# Fitting a minibinder to a Pseudomonas Tox-REase-5 protein

How does a small helical protein hold on to a surface where oily side chains sit among charged ones? Covering the oily groups is favorable, but stripping water from a charge is costly unless a partner is waiting. That was the problem posed by our site on a Tox-REase-5 domain-containing protein from Pseudomonas. Every structure and binding outcome here was computed, not measured.

The target sequence: MPQPLPLPGTKPEALPKADAPASTRDRTKEAERECKTQKKDCVKCPPEDGHLYIPVNGKGHSMSDLSSRYQNWVTNFLFPWEWLWSTTDWDGFVKSRCTLQEAKANYKFMLILGFKHPKFAKSLEKDLIVKAFTQAGKAKPSPPVRLEWHFLQREVYEYCSERYEEGGLTNLTAYWNPMPGTKDHEEYEEVRREEQKALDEYKKQYLDIIA

The starting 94-residue binder: GSEVHIFIVKLFRALIEKYGKEGARILRSIASHLTDEQLDAVADAVDDEGGEVSDEEVRRMSFSQVRRRLRRLEREATPKEAETIRAIIARLPP

In silico complex, binder last:
């Protein structure tokens, strides 16, 4: 039997695109109403004390078109808006589930080059491993704070998730989360079709045995 | 001078984004023909967000257009940069 691939990560809640300050404020108010409507003891979520912020002196981080589109898609924030909390610019924040977010789109080329050249391996380590450990140390208290890292590219996801598990990052969840309209999403759809085909064959064989 | 290396980084990203597995094969071929010094220089440009052309513009280029751009950059390049450009051009598909 072919080894099943990891399931794709959970996408953030899909919302219509809007001006990030307005749409983010609306989601925050909805979460507060839900907590109070349920009449539960509302658990403190320190990141909600943060705020929308355009980093780099109001200009935004410079990034590739793919990276900015992926960050927008993952977080539902409009580039260049991010979430400033604990002296850190987080790519996104979802108040309703107390979750800080990071989106990583186009690191596969560095993974490929890193096998041959230490400088690429060092850059990959800095941006994907050291940064994740640093963020996980800041994304506290956990619970209730959670940290999600979303990877467009499967191989980067696999490389990183192994290292996060080895490092014991229990408050960080990594996802292979391929955005529609990319080669990575085409790969995901192919994988899903092959998995469904294998499952259908298994079910057919099992039913033949029982009958 | 770093315009050359900025473009090369964007090209490497675009190869993967645009061509998937085939792009990865091209990138591996290029990397196997670059020296450690040449790869150092490209690595130093990874975090440089400037350049005359955007990642989107590079992604839209055909290999013919990539070659044409690289030859233009070669004319203004240092001798070391020109060597890197020539190695890349030799490994691009037609």
């Amino acid at each position: 039997m072919p080894q099943p691939l990891p399931l794709p990560g959970t996408k953030p809640e899909a919302l219509p695109k809007a001006d990030a300050p307005a749409s983010t404020r609306d989601r925050t108010k909805e979460a507060e109403r839900e907590c109070k409507t349920q009449k539960k003891d509302c658990v403190k979520c320190p990141p909600e004390d943060g705020h929308l912020y355009i980093p780099v002196n109001g200009k935004g981080h410079s990034m590739s078109d793919l990276s900015s589109r992926y960050q927008n898609w993952v977080t539902n924030f409009l580039f260049p808006w991010e979430w400033l909390w604990s002296t850190t610019d987080w790519d996104g924040f979802v108040k309703s589930r107390c979750t800080l977010q990071e989106a990583k789109a186009n690191y596969k080329f560095m993974l490929i080059l890193g096998f041959k050249h230490p400088k690429f391996a060092k850059s990959l380590e800095k941006d994907l491993i050291v940064k994740a450990f640093t963020q996980a140390g800041k994304a506290k208290p956990s619970p209730p704070v959670r940290l999600e890292w979303h990877f467009l590219q499967r191989e980067v996801y696999e490389y990183c998730s192994e290292r996060y598990e080895e490092g014991g990052l229990t408050n960080l969840t990594a996802y292979w989360n391929p955005m529609p309209g990319t080669k990575d999403h085409e790969e995901y759809e192919e994988v899903r079709r092959e998995e469904q085909k294998a499952l259908d064959e298994y079910k057919k064989q099992y039913l033949d045995i029982i009958a | 001078g770093s315009e050359v290396h900025i473009f090369i980084v964007k090209l490497f990203r675009a190869l993967i984004e645009k061509y998937g597995k085939e792009g990865a094969r091209i990138l591996r071929s290029i990397a196997s023909h670059l020296t450690d010094e040449q790869l150092d220089a490209v690595a130093d440009a990874v975090d440089d967000e400037g350049g005359e052309v955007s990642d989107e513009e590079v992604r839209r280029m055909s290999f013919s257009q990539v070659r044409r751009r690289l030859r233009r950059l070669e004319r203004e390049a240092t001798p070391k940069e020109a060597e890197t450009i020539r190695a890349i051009i030799a490994r691009l598909p037609p």

A script chose the replacements, and each mutant was compared with the best design up to that point, which we will call the reference.

## A24V and R28F

With A24V and R28F installed, the binder was predicted to be far inferior. Both positions lay in helix 2, facing the target's Ile112. Valine made fuller contact than alanine had, and phenylalanine kept arginine's packing. Elsewhere, the binder's Glu17 lost its salt bridge to the target's Arg69. Extra hydrophobic bulk may have fitted poorly here, though we cannot blame either replacement alone.

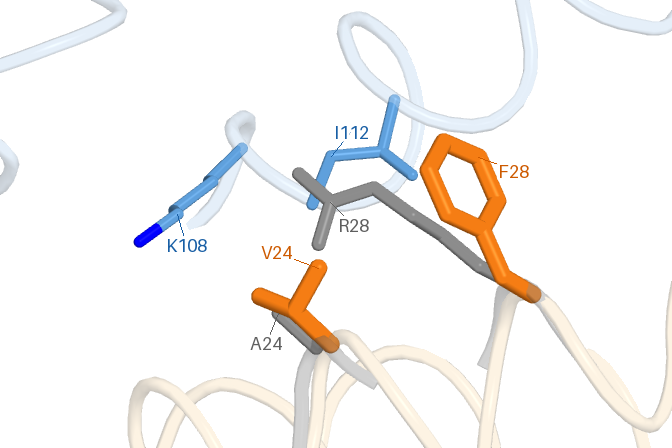
A24V and R28F beside the target's Lys108 and Ile112, with old side chains gray, new ones orange and target residues blue. These views use one predicted model apiece and draw its polar contacts as dashes; some don't hold up in repeat predictions, and the text doesn't count them.

## E17H and V46K

The E17H and V46K mutant was predicted to lose affinity. In helix 1, histidine traded the salt bridge to the target's Arg69 for a hydrogen bond to Asn106. In helix 3, valine had rested on the target's Phe109 and Met110; lysine left Phe109 and reached Ser123. A charge in that oily spot was a plausible cost.

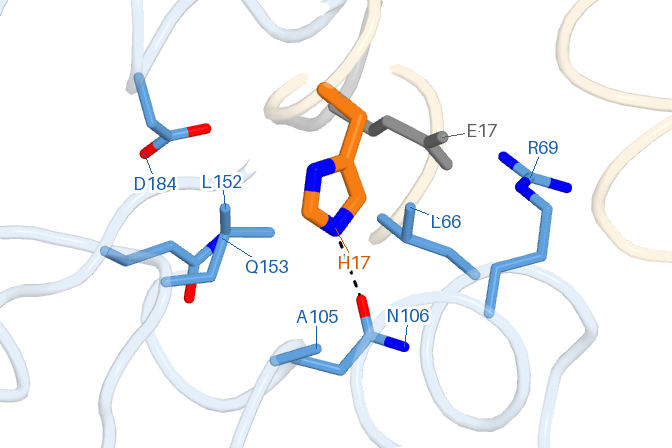
E17H near the target's Leu66, Arg69 and Asn106.

## E57Q

E57Q left the binder stronger in the model, and this mutant became the reference. Neither side chain at this helix 4 position touched the target steadily, so the contacts offered no explanation. Removing a negative charge may have eased repulsion within this acidic stretch of the binder.

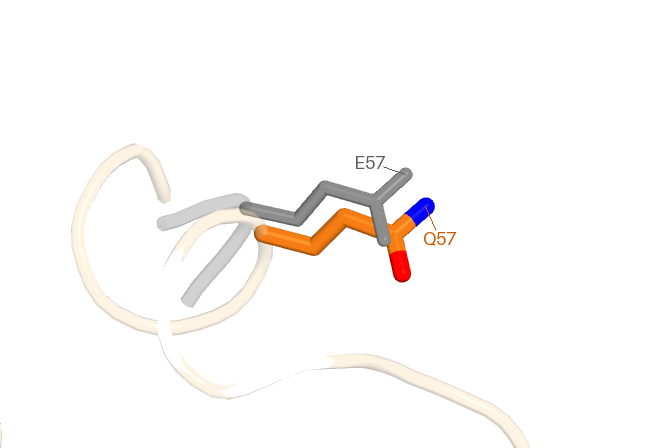
E57Q, with no target residue close enough to draw.

## D55A

With D55A installed, predicted binding was poorer. Aspartate and alanine both lay against the target's Ser64, so no contact accounted for the drop. Aspartates near the start of a helix often stabilize it, and perhaps this one did so for helix 4.

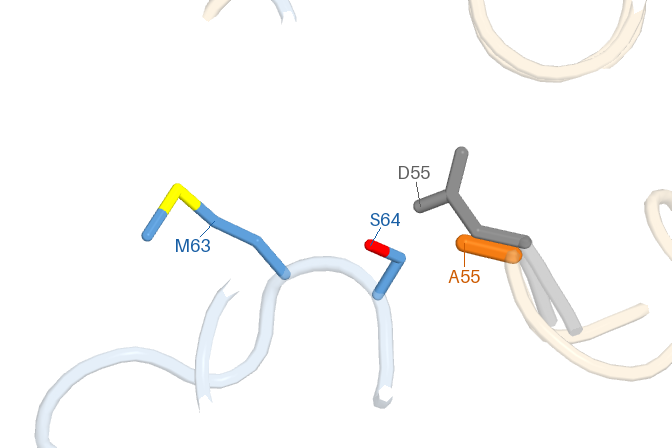
D55A beside the target's Met63 and Ser64.

## R13N

The R13N mutant was computed to lose affinity. Asparagine in helix 1 still met the target's Asn106 and Phe109, but the binder's Val9 lost Phe109, and its Asp40 lost a hydrogen bond to the target's His117. The shorter side chain may have supported this arrangement less well.

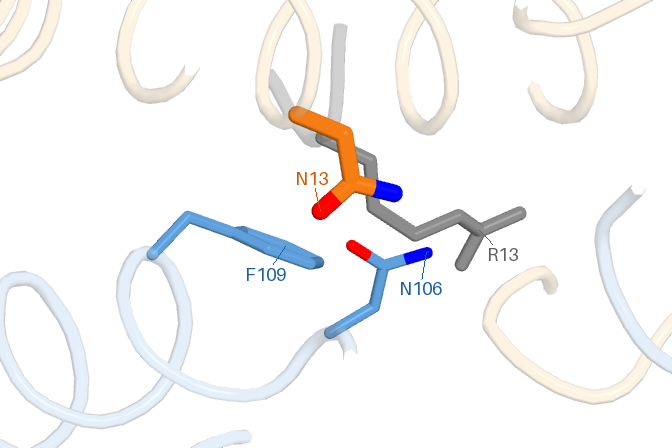
R13N beside the target's Asn106 and Phe109.

## E49F and V66L

E49F and V66L made a stronger predicted binder, and both were carried forward. Glu49, in a binder loop, had touched the target's Ser62, but neither Phe49 nor Leu66, in helix 5, had a steady partner. The changes appeared elsewhere: the binder's Asp40 gained a salt bridge to the target's Lys119, and its Glu52 a backbone hydrogen bond to Met63. Its Asp47 gave up a salt bridge to Lys126 but escaped the like charge of Asp127. The benefit was presumably indirect.

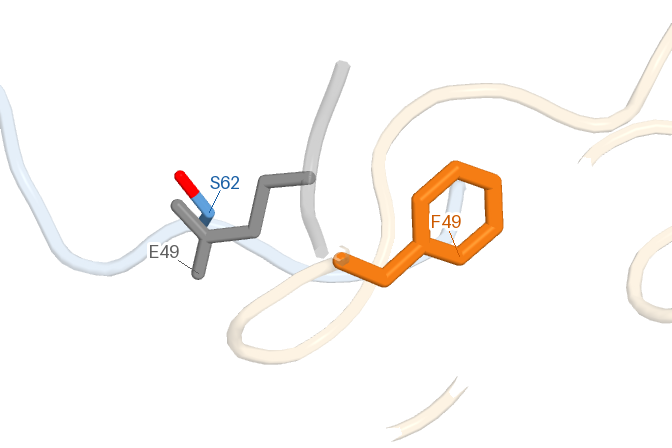
E49F near the target's Ser62.

## R13N and R59Y

With R13N and R59Y installed, the binder was predicted to be about equivalent, so the reference stood. Asn13 kept the target's Phe109 but lost Asn106. Tyr59, in helix 4, had no steady contact, but it removed a positive charge near the target's Arg69. That relief may have offset the cost of R13N, although the reference had also changed since we tested R13N alone.

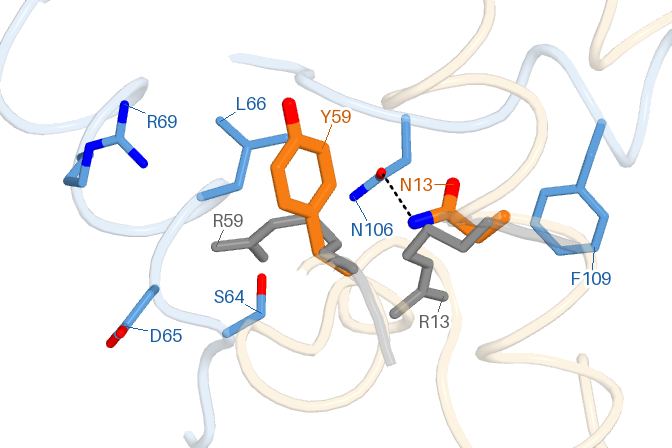
R13N and R59Y near the target's Asp65, Arg69, Asn106 and Phe109.

## E17A and L27Y

The E17A and L27Y mutant was predicted to lose much of its affinity, and it had no reliable placement on the target. In the reference, Glu17 touched the target's Leu66 and hydrogen-bonded to Asn106, while Leu27, in helix 2, nestled among Phe109, Ile112 and Leu113. Alanine's side chain could not make that bond, and tyrosine may have been too large and polar for the hydrophobic cluster.

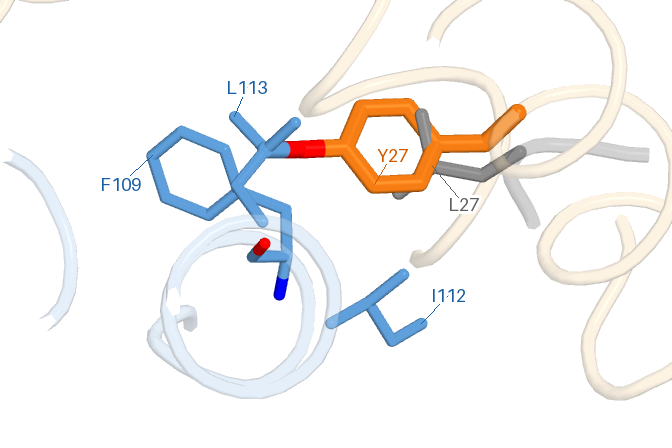
L27Y with the target's Phe109, Ile112 and Leu113.

## L39R and D40A

L39R and D40A left the binder far weaker in the model, with no trustworthy bound structure. On helix 3, Leu39 had lain against the target's His117 and Phe120, while Asp40 had hydrogen-bonded to His117 and paired with Lys119. The mutant probably brought an unwelcome positive charge toward that lysine while removing its acidic partner.

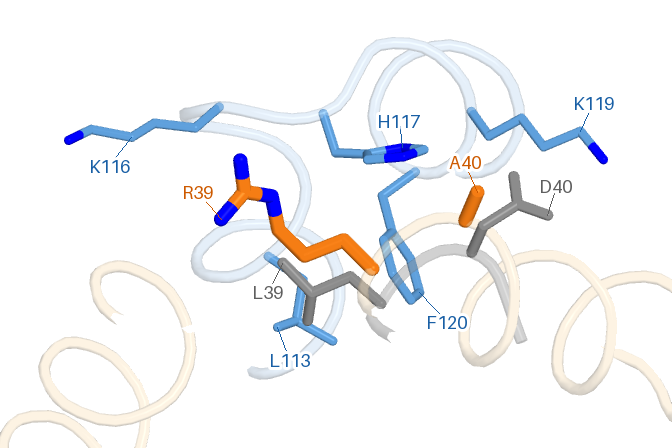
L39R and D40A near the target's His117, Lys119 and Phe120.

## L39H

With L39H installed, the binder was predicted to be far inferior, and its position on the target was uncertain. This time one replacement sufficed. The target's His117 and Phe120 apparently suited a flexible, nonpolar leucine better than a rigid, polar ring.

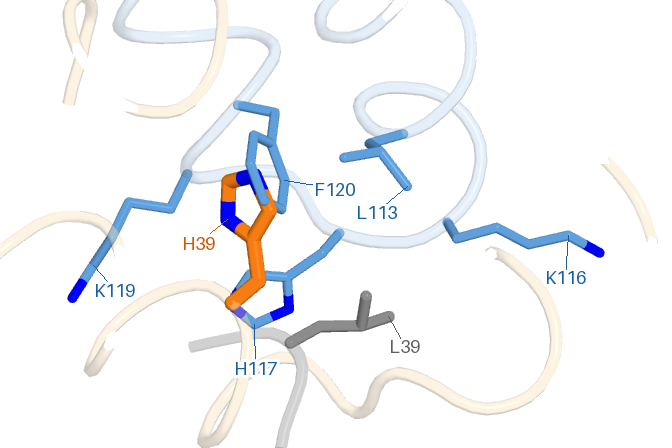
L39H laid onto the reference's pose, near the target's His117, Lys119 and Phe120.

## S54D

The S54D mutant was expected to keep roughly the reference's affinity and was not adopted. This loop serine had hydrogen-bonded to the target's Asp65, whereas aspartate only grazed Ser64 and Asp65. The binder's Glu52 gained a hydrogen bond to the target's Ser67, which may have compensated.

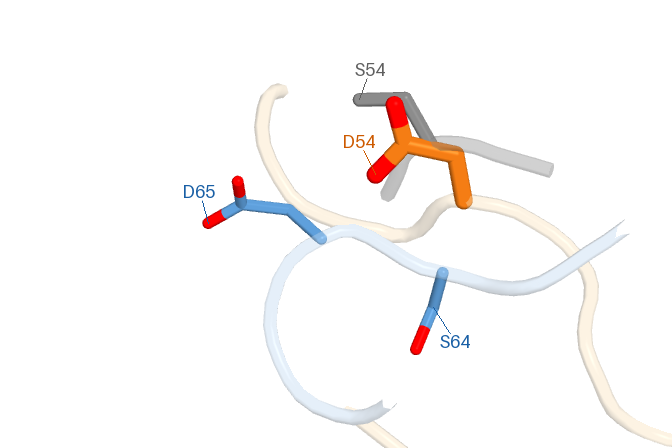
S54D beside the target's Ser64 and Asp65.

## L39I and V46F

L39I and V46F made a far weaker predicted binder. Ile39 still met the target's His117 and Phe120, and Phe46 still met Phe109 and Met110, but the binder's Asp40 lost its bonds to His117 and Lys119. Oiliness alone was evidently not enough. Different branching or added bulk may have disturbed the seating of helix 3.

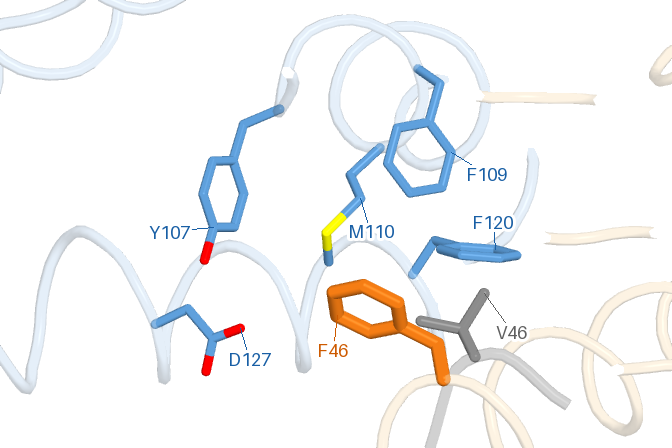
V46F among the target's Phe109, Met110 and Phe120.

## L27W and D44Q

With L27W and D44Q installed, predicted binding was far poorer, and no dependable complex emerged. Tryptophan may have overfilled leucine's place among the target's Phe109, Ile112 and Leu113. Neutral glutamine, on helix 3, could not keep aspartate's salt bridge to Lys119. Either could have been responsible.

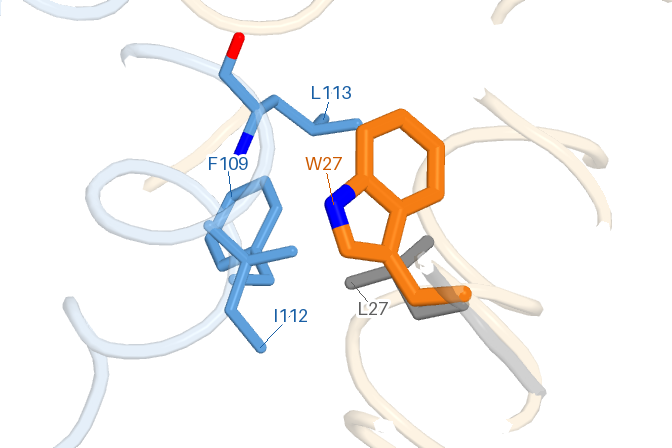
L27W laid onto the reference's pose, with the target's Phe109, Ile112 and Leu113.

## A31L and D40S

The A31L and D40S mutant was computed to lose affinity. In helix 2, leucine pressed on the target's Leu113 and Lys116, which alanine had only brushed. Ser40 hydrogen-bonded to Lys119 but gave up the salt bridge and His117. The binder shifted, and its Leu27 left the target's Phe109 and Ile112, so new packing seemed to come at the expense of old.

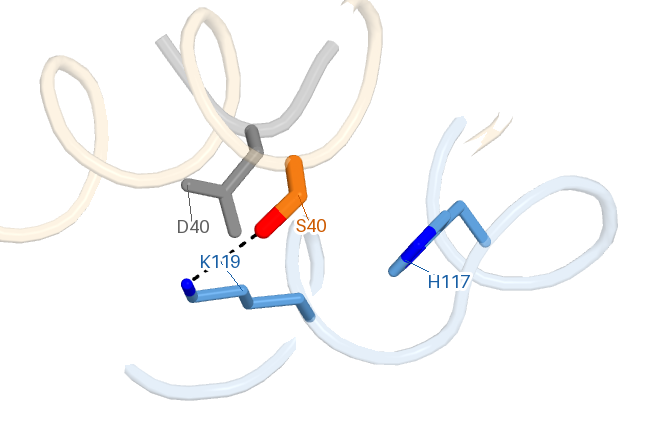
D40S beside the target's His117 and Lys119.

## A41P and S54T

A41P and S54T left the binder stronger in the model, giving a new reference. Neither Pro41, in helix 3, nor Thr54 touched the target steadily, and serine's bond to the target's Asp65 was gone. The binder's Asp40 lost its bonds to His117 and Lys119, but its Asp36 and the backbone of Ala31 now hydrogen-bonded to His117, and its Phe12 reached Phe109. Proline may have reshaped helix 3, though its effect was not isolated.

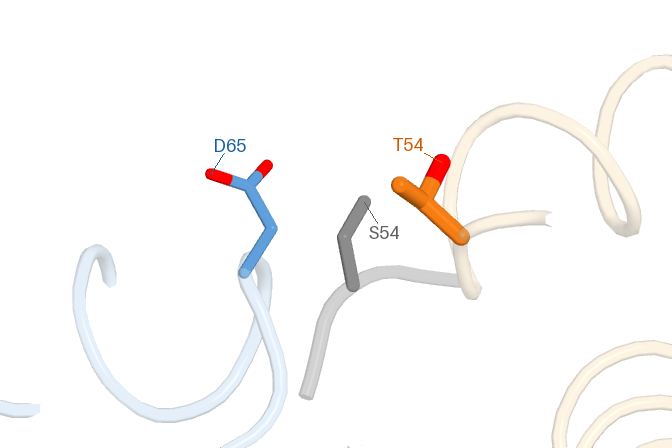
S54T near the target's Asp65.

## P41A and F49D

With P41A and F49D installed, the binder was predicted to be far inferior, and the reference stood. Position 41 still had no steady contact. In the reference, Phe49 had come to cover the target's Ser62, Met63 and Ser64; aspartate kept only Ser62, through packing and a hydrogen bond. The bonds from the binder's Ala31 and Asp36 to His117 also vanished. Losing the ring, the proline or both could explain the fall.

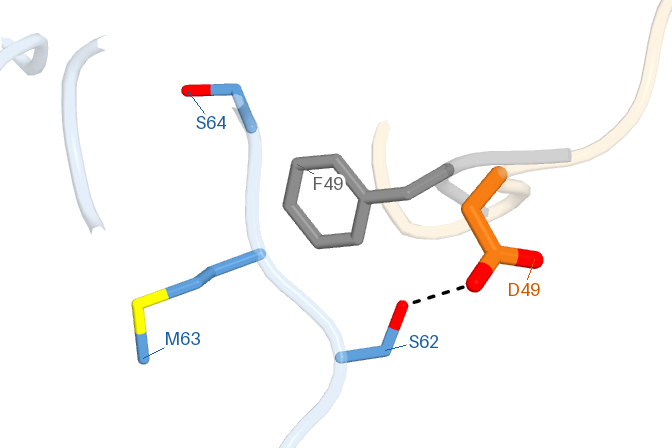
F49D beside the target's Ser62, Met63 and Ser64.

## What this target wants

The best design carried A41P, E49F, S54T, E57Q and V66L. It was predicted to bind far better than the start, through a confidently modelled interface.

Its sequence: GSEVHIFIVKLFRALIEKYGKEGARILRSIASHLTDEQLDPVADAVDDFGGEVTDEQVRRMSFSQLRRRLRRLEREATPKEAETIRAIIARLPP

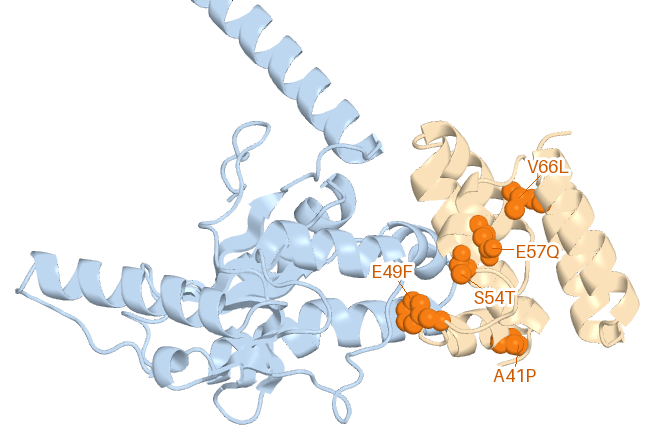
The final complex, with the target pale blue, the binder pale orange and side chains that differ from the start as orange spheres.

The predictions favored a closely fitted hydrophobic center, with the binder's Val9, Phe12, Ile16, Leu27 and Val46 gathered on the target's Phe109 and its neighbors Met110, Ile112 and Leu113. They favored medium-sized aliphatic side chains at binder positions 27 and 46, and leucine at 39 against the target's His117.

Around that center, they favored polar partners: the binder's Glu17 for the target's Asn106, Asp36 for His117 and Asp44 for Lys119. Arg13 and Asp55 were worth keeping in the binder, and its Phe49 ended up covering the target's loop from Ser62 to Ser64.

The models argued against polar side chains at binder position 39 and, less cleanly because those replacements came in pairs, against aromatics at 27 and 46, lysine at 46 and added hydrophobic bulk along helix 2. Finally, none of the retained replacements had a steady target contact when introduced, so the predictions also favored attention to residues just outside the interface.